User: The target is a toxin from Pseudomonadota: MKAIFFETTSFSATVHDYLVEDEYRRMQNHLIAHPEVRTVMPRTGGFRKMRWQDGRRSKGKGGGLRVIYYWLATECQFWMFAIYDKDELENLTRDQEKALERAISHELKLRGVI

The starting nanobody is: EVQLLESGGGEVQPGGSLRLSCAASGFTFSNARMSWYRQAPGKQREWVSVIRSDGSAYYAESVKGRFTISRDNAKNTLYLQMSSLRAEDTAVYYCAKRSLEIDSAPFRPVDYWGQGTLVTVKP

Backbone model:
Amino acid sequence: MKAIFFETTSFSATVHDYLVEDEYRRMQNHLIAHPEVRTVMPRTGGFRKMRWQDGRRSKGKGGGLRVIYYWLATECQFWMFAIYDKDELENLTRDQEKALERAISHELKLRGVI
Amino acid sequence: EVQLLESGGGEVQPGGSLRLSCAASGFTFSNARMSWYRQAPGKQREWVSVIRSDGSAYYAESVKGRFTISRDNAKNTLYLQMSSLRAEDTAVYYCAKRSLEIDSAPFRPVDYWGQGTLVTVKP
């Protein structure tokens, strides 16, 4: 399968704090092979969260990384939103879930998907 | 509000030791990943060490084996024990944490910094 990766500005600014280039490419290949393997985050409009343990040589490795992305299956696109250590984000509040749902709905409308 | 306050810097001879402290407030310290950074004169700020909520610790190669990061969750305090100090360790040392904010830019990283504490290793 061929897929396109889009990165948010925040993701692009932070990804190399956690992954070296070869580790990031391995993560992308894993997503291509298993695009729906992880649980959709409830009430967020379809964001997915993946755990990533590769690259123990990166800053902050030791309890696993989390990657938040959106998979647009009709366009074979991964939208990469966040990479972080589990100790850097608390559980989402209901208001935060609604904010994410609004953000992804807005982006989907801009792109004519919905 | 997140507050980080470093202390324990000073002047030391080469080969000497110092212990830095960072008093933290405004967040659940025991759940947080905490870091030390440093900035030498004329250089970019660089990562030194990090400790996770479970106590797992990681170090920049330049300090590995000489520095030890630790935390005391009962006192909301982060520590950096520095030993075998060298002239190139001279820098302002900063306590830091990162949080992700969910605002108009979802998952926006926000870094919080202390004011810094100066460590000078004499020639």
């Amino acid at each position: 399968m061929k897929a396109i990766f889009f990165e948010t500005t925040s993701f692009s600014a932070t990804v190399h704090d956690y992954l070296v280039e070869d580790e990031y490419r391995r993560m992308q290949n894993h997503l291509i092979a298993h695009p729906e393997v992880r649980t959709v985050m409830p009430r967020t409009g379809g964001f997915r969260k993946m755990r990533w343990q590769d690259g123990r040589r990166s800053k902050g490795k030791g309890g696993g990384l989390r990657v938040i992305y959106y998979w647009l299956a009709t366009e074979c696109q991964f939208w990469m939103f966040a990479i972080y250590d589990k100790d850097e984000l608390e559980n989402l509040t209901r208001d935060q879930e609604k904010a994410l749902e609004r953000a992804i709905s807005h982006e989907l409308k801009l792109r004519g998907v919905i | 509000e997140v507050q980080l306050l470093e202390s324990g810097g000073g002047e030391v001879q080469p080969g000497g030791s110092l212990r830095l402290s960072c008093a933290a407030s405004g967040f659940t310290f025991s759940n947080a990943r905490m870091s030390w950074y440093r900035q030498a004169p004329g250089k970019q700020r660089e990562w030194v060490s990090v400790i996770r909520s479970d106590g797992s610790a990681y170090y920049a190669e330049s300090v590995k084996g000489r520095f030890t990061i630790s935390r005391d969750n009962a006192k909301n305090t982060l520590y950096l024990q520095m030993s075998s100090l060298r002239a190139e360790d001279t820098a302002v040392y900063y306590c830091a944490k990162r949080s992700l904010e969910i605002d108009s830019a979802p998952f926006r990283p926000v870094d919080y910094w202390g004011q810094g504490t100066l460590v000078t290793v004499k020639p």

Where do they meet?

Advisor: Numbering runs sequentially along each chain, with no antibody scheme. The binder's CDR3 covers a hydrophobic patch that includes target F81, Y84, L89 and L100, while CDR1 and CDR2 meet an acidic loop bearing target D85, D87 and E88. All structures, and all verdicts on whether binding rises, falls or holds, are computed rather than measured.

User: What does A32Y do in CDR1?

Advisor: This candidate scores far below the start. Binder A32 only grazes target D87, and the tyrosine variant cannot be placed reliably, so there are no new contacts to explain the drop.

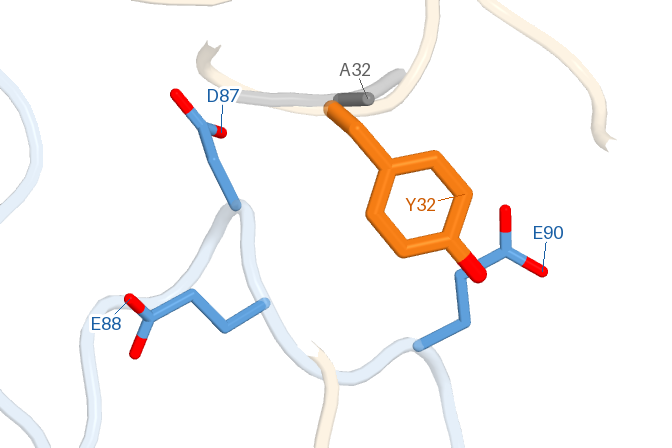
A32Y beside target D87, E88 and E90, with the old side chain gray, the new one orange and target residues blue. Only one of the repeated predictions is pictured each time, with dashes for its possible hydrogen bonds; a bond that most other predictions lack is treated as absent in the text.

User: And L100G+P106L in CDR3?

Advisor: Predicted binding is greatly reduced. In the parent, binder L100 rests on target Y84 and L89, and binder P106 on target F81, L100 and A103. The candidate has no dependable pose, and neither mutation can be blamed alone.

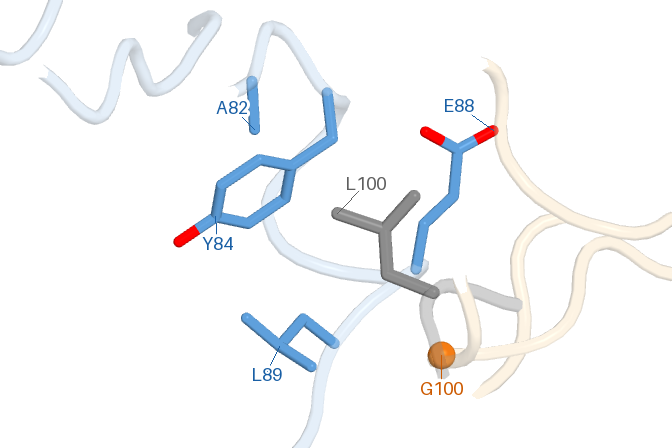
L100G, laid onto the parent's pose, near target Y84, E88 and L89.

User: What about S99N?

Advisor: It is predicted to be tolerated, without benefit. Either side chain at this CDR3 position merely brushes target E88. The start remains the parent.

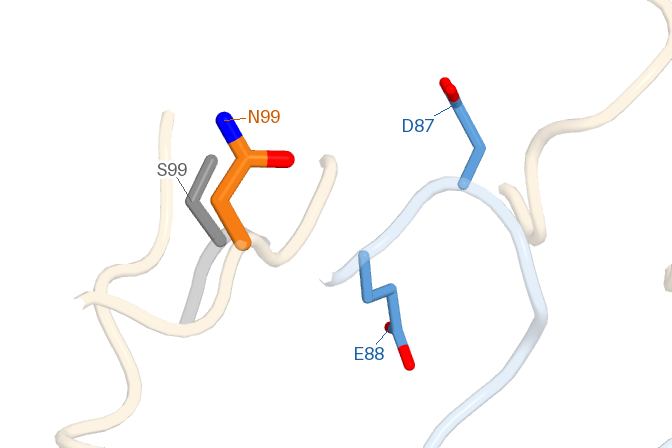
S99N near target D87 and E88.

User: How does R52Y+L100V fare?

Advisor: The modelled interaction gets stronger, making this the new parent. In CDR2, R52 forms a salt bridge with target D85 but sits near the positive target K86. Tyrosine instead lies against target R57 and D85, and binder D54 gains a salt bridge to that arginine. Binder V100 keeps leucine's packing and its backbone hydrogen bond with target E88. Relief of charge repulsion may help, though the two mutations are not separated.

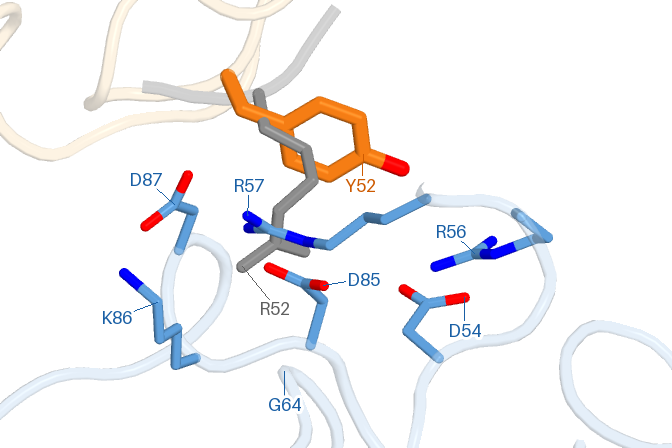
R52Y among target R56, R57, D85 and K86.

User: What happens with R33Y?

Advisor: It is predicted to destabilize the complex severely. This CDR1 arginine's salt bridge with target E88 becomes a hydrogen bond, and its contact with target D85 disappears. The acidic loop probably favors a positive charge here.

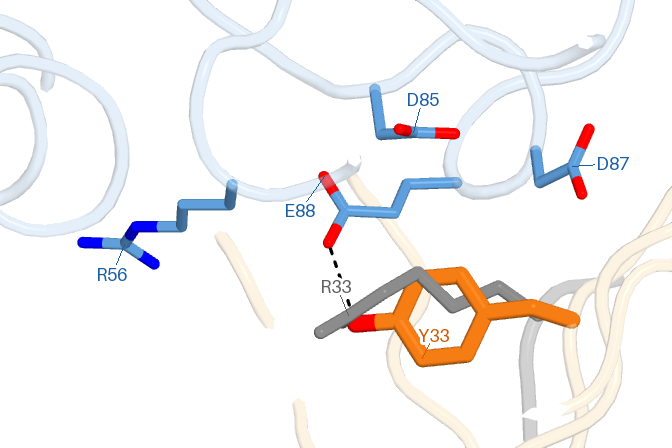
R33Y facing target D85, D87 and E88.

User: And S53N+S56G in CDR2?

Advisor: The pair scores far below the parent. Binder S53 hydrogen-bonds to target D87 through both backbone and side chain, and asparagine loses the backbone bond. Binder position 56 has no steady contact either way, although glycine could loosen the loop, so either mutation may contribute.

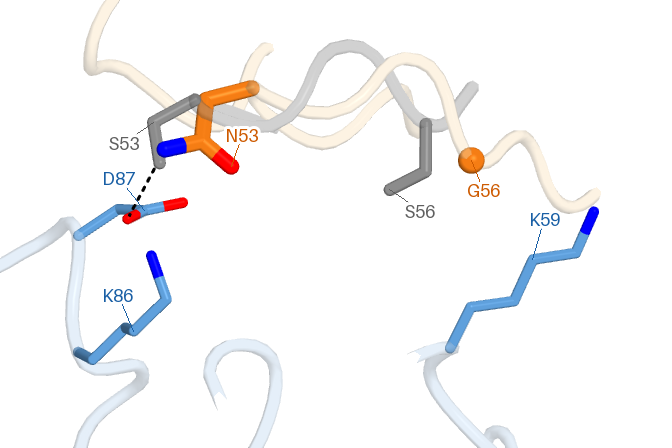
S53N+S56G with target K59, K86 and D87.

User: What does D54Y do in the same loop?

Advisor: The modelled interaction gets much weaker. Tyrosine touches target G62 and hydrogen-bonds to its backbone, but that apparently cannot replace the aspartate's salt bridge with target R57. Binder Y52 also loses contact with that arginine.

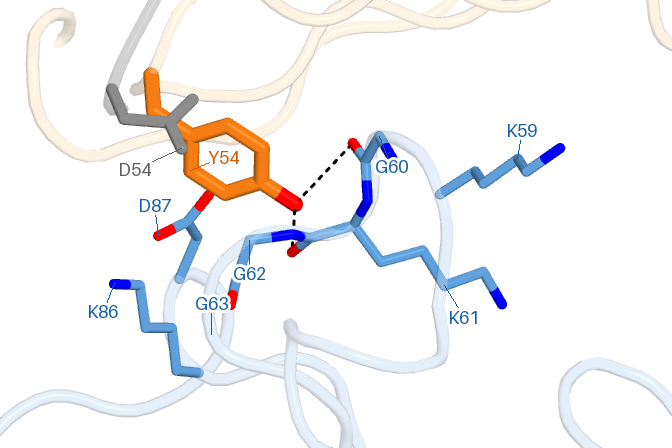
D54Y near target K61, G62 and G63.

User: How about I102L in CDR3?

Advisor: It is predicted to be very damaging. Isoleucine reaches target L89, L92, Q96 and L100, whereas leucine keeps only Q96 and L100. Both are hydrophobic and equal in size, which suggests that branching matters here.

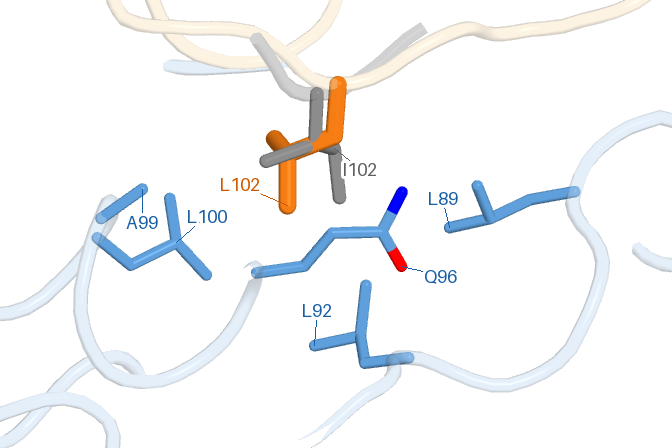
I102L against target L89, L92, Q96 and L100.

User: And Y52N+V100G?

Advisor: Predicted binding falls sharply, and no reliable pose emerges. The mutations remove the ring lying on target R57 and D85 and the side chain touching target Y84 and L89. Lost packing at either site is a plausible cause.

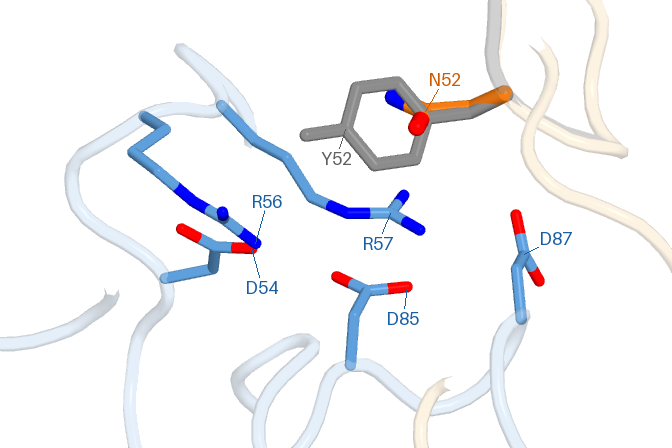
Y52N, laid onto the parent's pose, near target R57 and D85.

User: What comes of R98K?

Advisor: Predicted binding is essentially unchanged, and the parent keeps arginine. Lysine at this CDR3 position preserves the salt bridge to target D17, the hydrogen bond to target Y18 and the packing against target E88. Either long, positive side chain seems to serve.

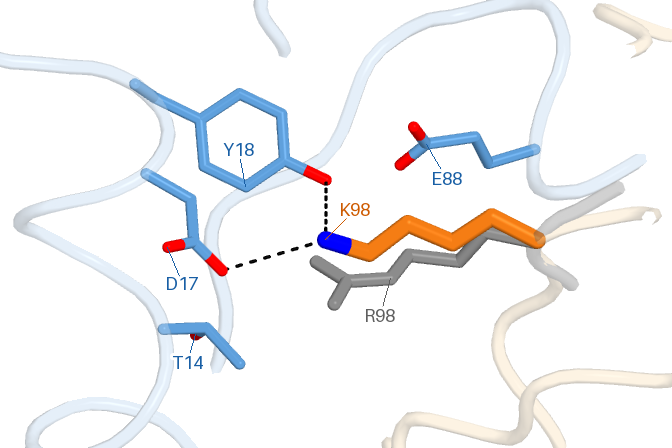
R98K with target D17, Y18 and E88.

User: And I102T?

Advisor: This candidate scores far below the parent. Threonine hydrogen-bonds to target Q96 but gives up target L89, L92 and L100. A small polar residue is probably a poor match for those leucines.

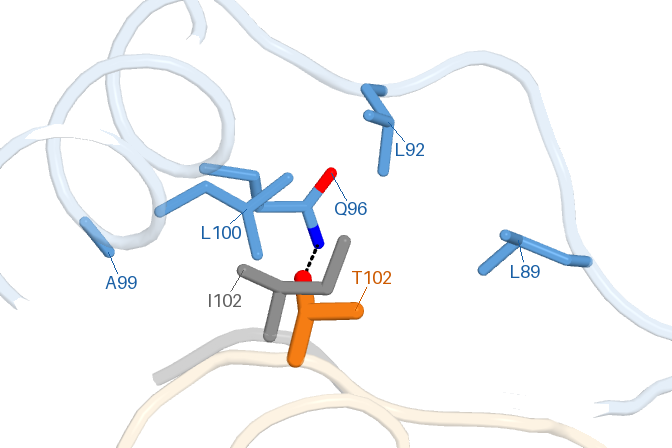
I102T beside target L89, L92, Q96 and L100.

User: What about A32Q+F107V?

Advisor: Together they are predicted to be strongly destabilizing. Binder Q32 only skims the acidic loop. In CDR3, F107 nestles among target F47, I68, A82, L89 and L100, while valine retains just A82 and adds a backbone hydrogen bond to target S10. Losing the ring is the likelier cause, but it is not tested alone.

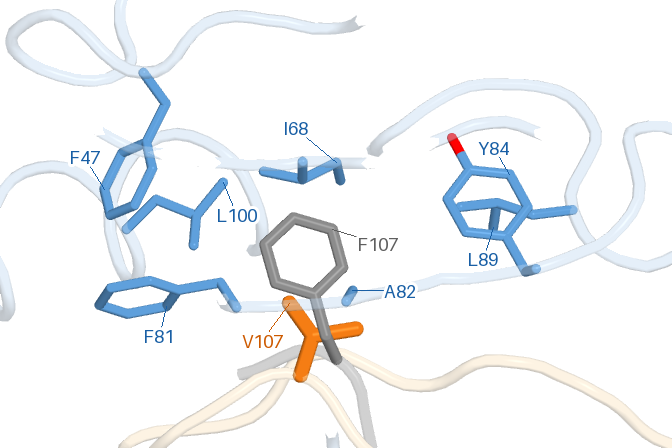
F107V among target F47, I68, A82, L89 and L100.

User: How does P106D fare?

Advisor: Predicted binding is improved, and the mutation is carried forward. Proline's contacts with target L100 and A103 give way to a hydrogen bond with target S10. Binder A105 also settles against target F81, and binder V100 against target E88. The gain may come from the new bond, a shift in CDR3, or both.

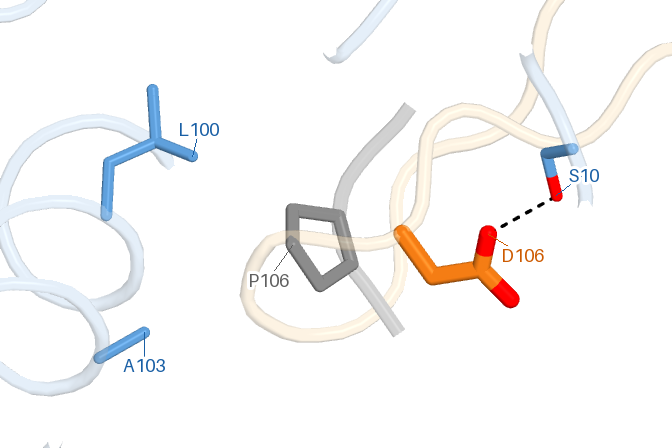
P106D near target S10, L100 and A103.

User: What does S99N do on this parent?

Advisor: It scores about level and is not kept. Some CDR1 and CDR2 contacts rearrange, but the residue itself still hardly reaches target E88.

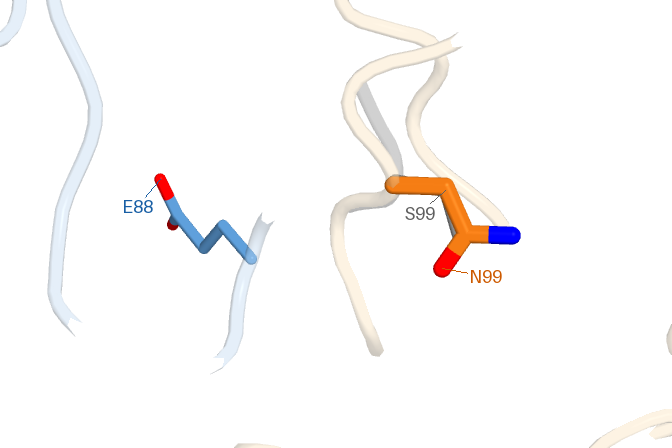
S99N beside target E88.

User: And Y58R in CDR2?

Advisor: The swap is predicted to be tolerated, leaving the parent in place. Packing moves from target R57 to target R56, where the nearby like charge brings no evident net penalty.

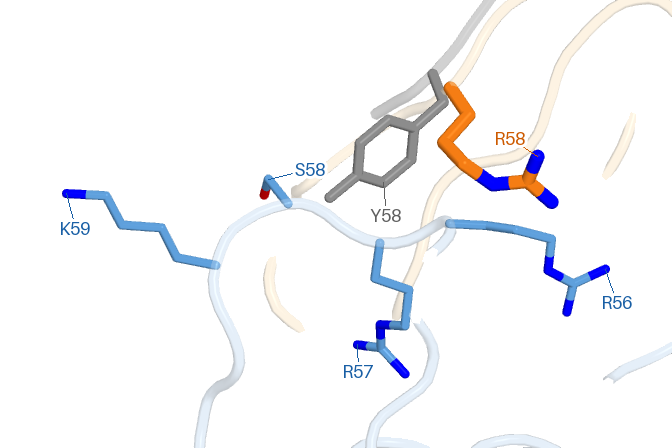
Y58R near target R56 and R57.

User: What about Y58F+S104V?

Advisor: The modelled interaction becomes much weaker. Binder F58 touches target K61 instead of R57, and binder V104 loses serine's faint contact with target A99, L100 and A103. Binder D54 also loses its salt bridge, and binder I102 its contact with target L89. These indirect losses may matter, but cannot be assigned to one mutation.

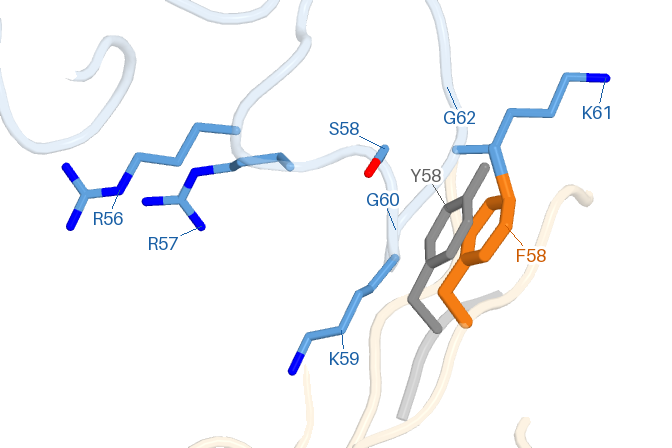
Y58F along the target stretch from R56 to G62.

User: What does A32Y do on the current parent?

Advisor: Here it is predicted to be advantageous, and it is kept. Where alanine grazes target D87, tyrosine lies against target E88 and E90. Binder R33 gains a backbone hydrogen bond with target D87, though binder T28 loses its bond to target E90. The same mutation scores far lower on the start, so its value appears to depend on the intervening changes, for reasons the contacts do not reveal.

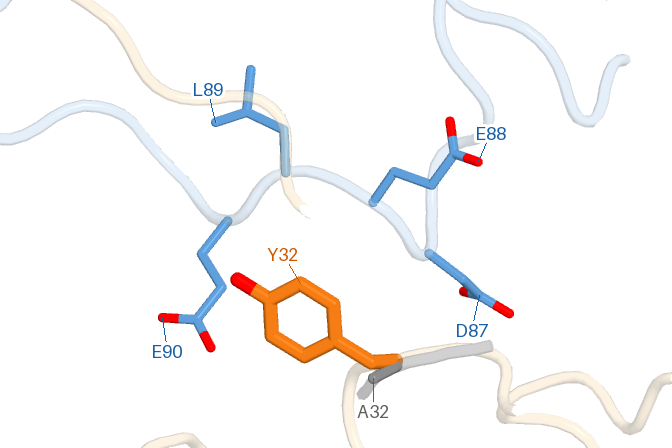
A32Y with target D87, E88 and E90.

User: And I102H+R108Y?

Advisor: Predicted binding is greatly reduced. Histidine, like threonine, hydrogen-bonds to target Q96 while losing target L89 and L92. Binder position 108 scarcely meets target S10 either way. The other replacements of I102 point to histidine as the cause, although this pair does not isolate it.

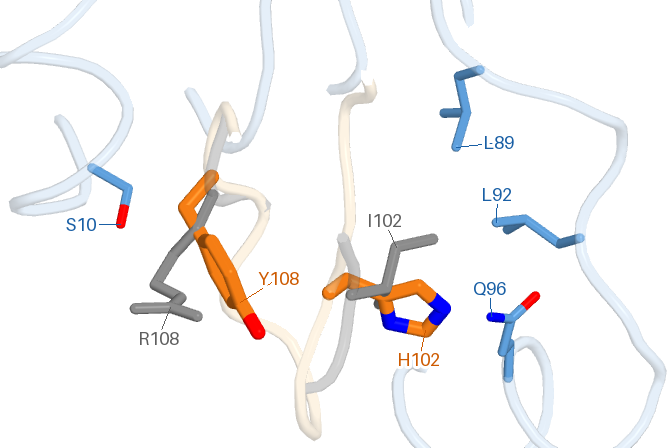
I102H+R108Y with target S10, L89, L92 and Q96.

User: Which design comes out best overall?

Advisor: The one carrying A32Y+R52Y+L100V+P106D, which scores far above the start and has a confidently predicted interface. Its sequence is: EVQLLESGGGEVQPGGSLRLSCAASGFTFSNYRMSWYRQAPGKQREWVSVIYSDGSAYYAESVKGRFTISRDNAKNTLYLQMSSLRAEDTAVYYCAKRSVEIDSADFRPVDYWGQGTLVTVKP

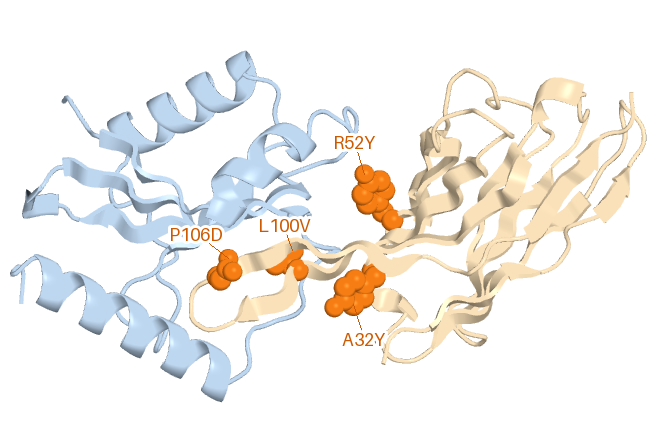
The whole complex, with the target pale blue, the binder pale orange and side chains that differ from the start as orange spheres.

User: What does this target want from a binder?

Advisor: The predictions favor closely fitting hydrophobic side chains in CDR3: I102 against target L89 and L92, and probably the F107 ring in the hydrophobic patch and an aliphatic residue such as V100 on target Y84. Beside them, aspartate at binder position 106 reaches target S10 and is preferred to proline.

Around that core, they favor complementary charges: binder R33 with target E88, binder D54 near target R57, and arginine or lysine at binder position 98 with target D17. Binder S53 hydrogen-bonds to the acidic loop, and binder Y52 and Y32 pack along it, though Y52 is introduced only in a pair and Y32 helps only in the later background.

Binder position 99 tolerates asparagine, and position 58 arginine. The predictions argue against replacing I102, even with leucine, and against trading the charges of binder R33 or D54 for tyrosine. Less certainly, since the evidence comes from paired mutations, they also disfavor glycine at binder position 100 and a smaller side chain at 107.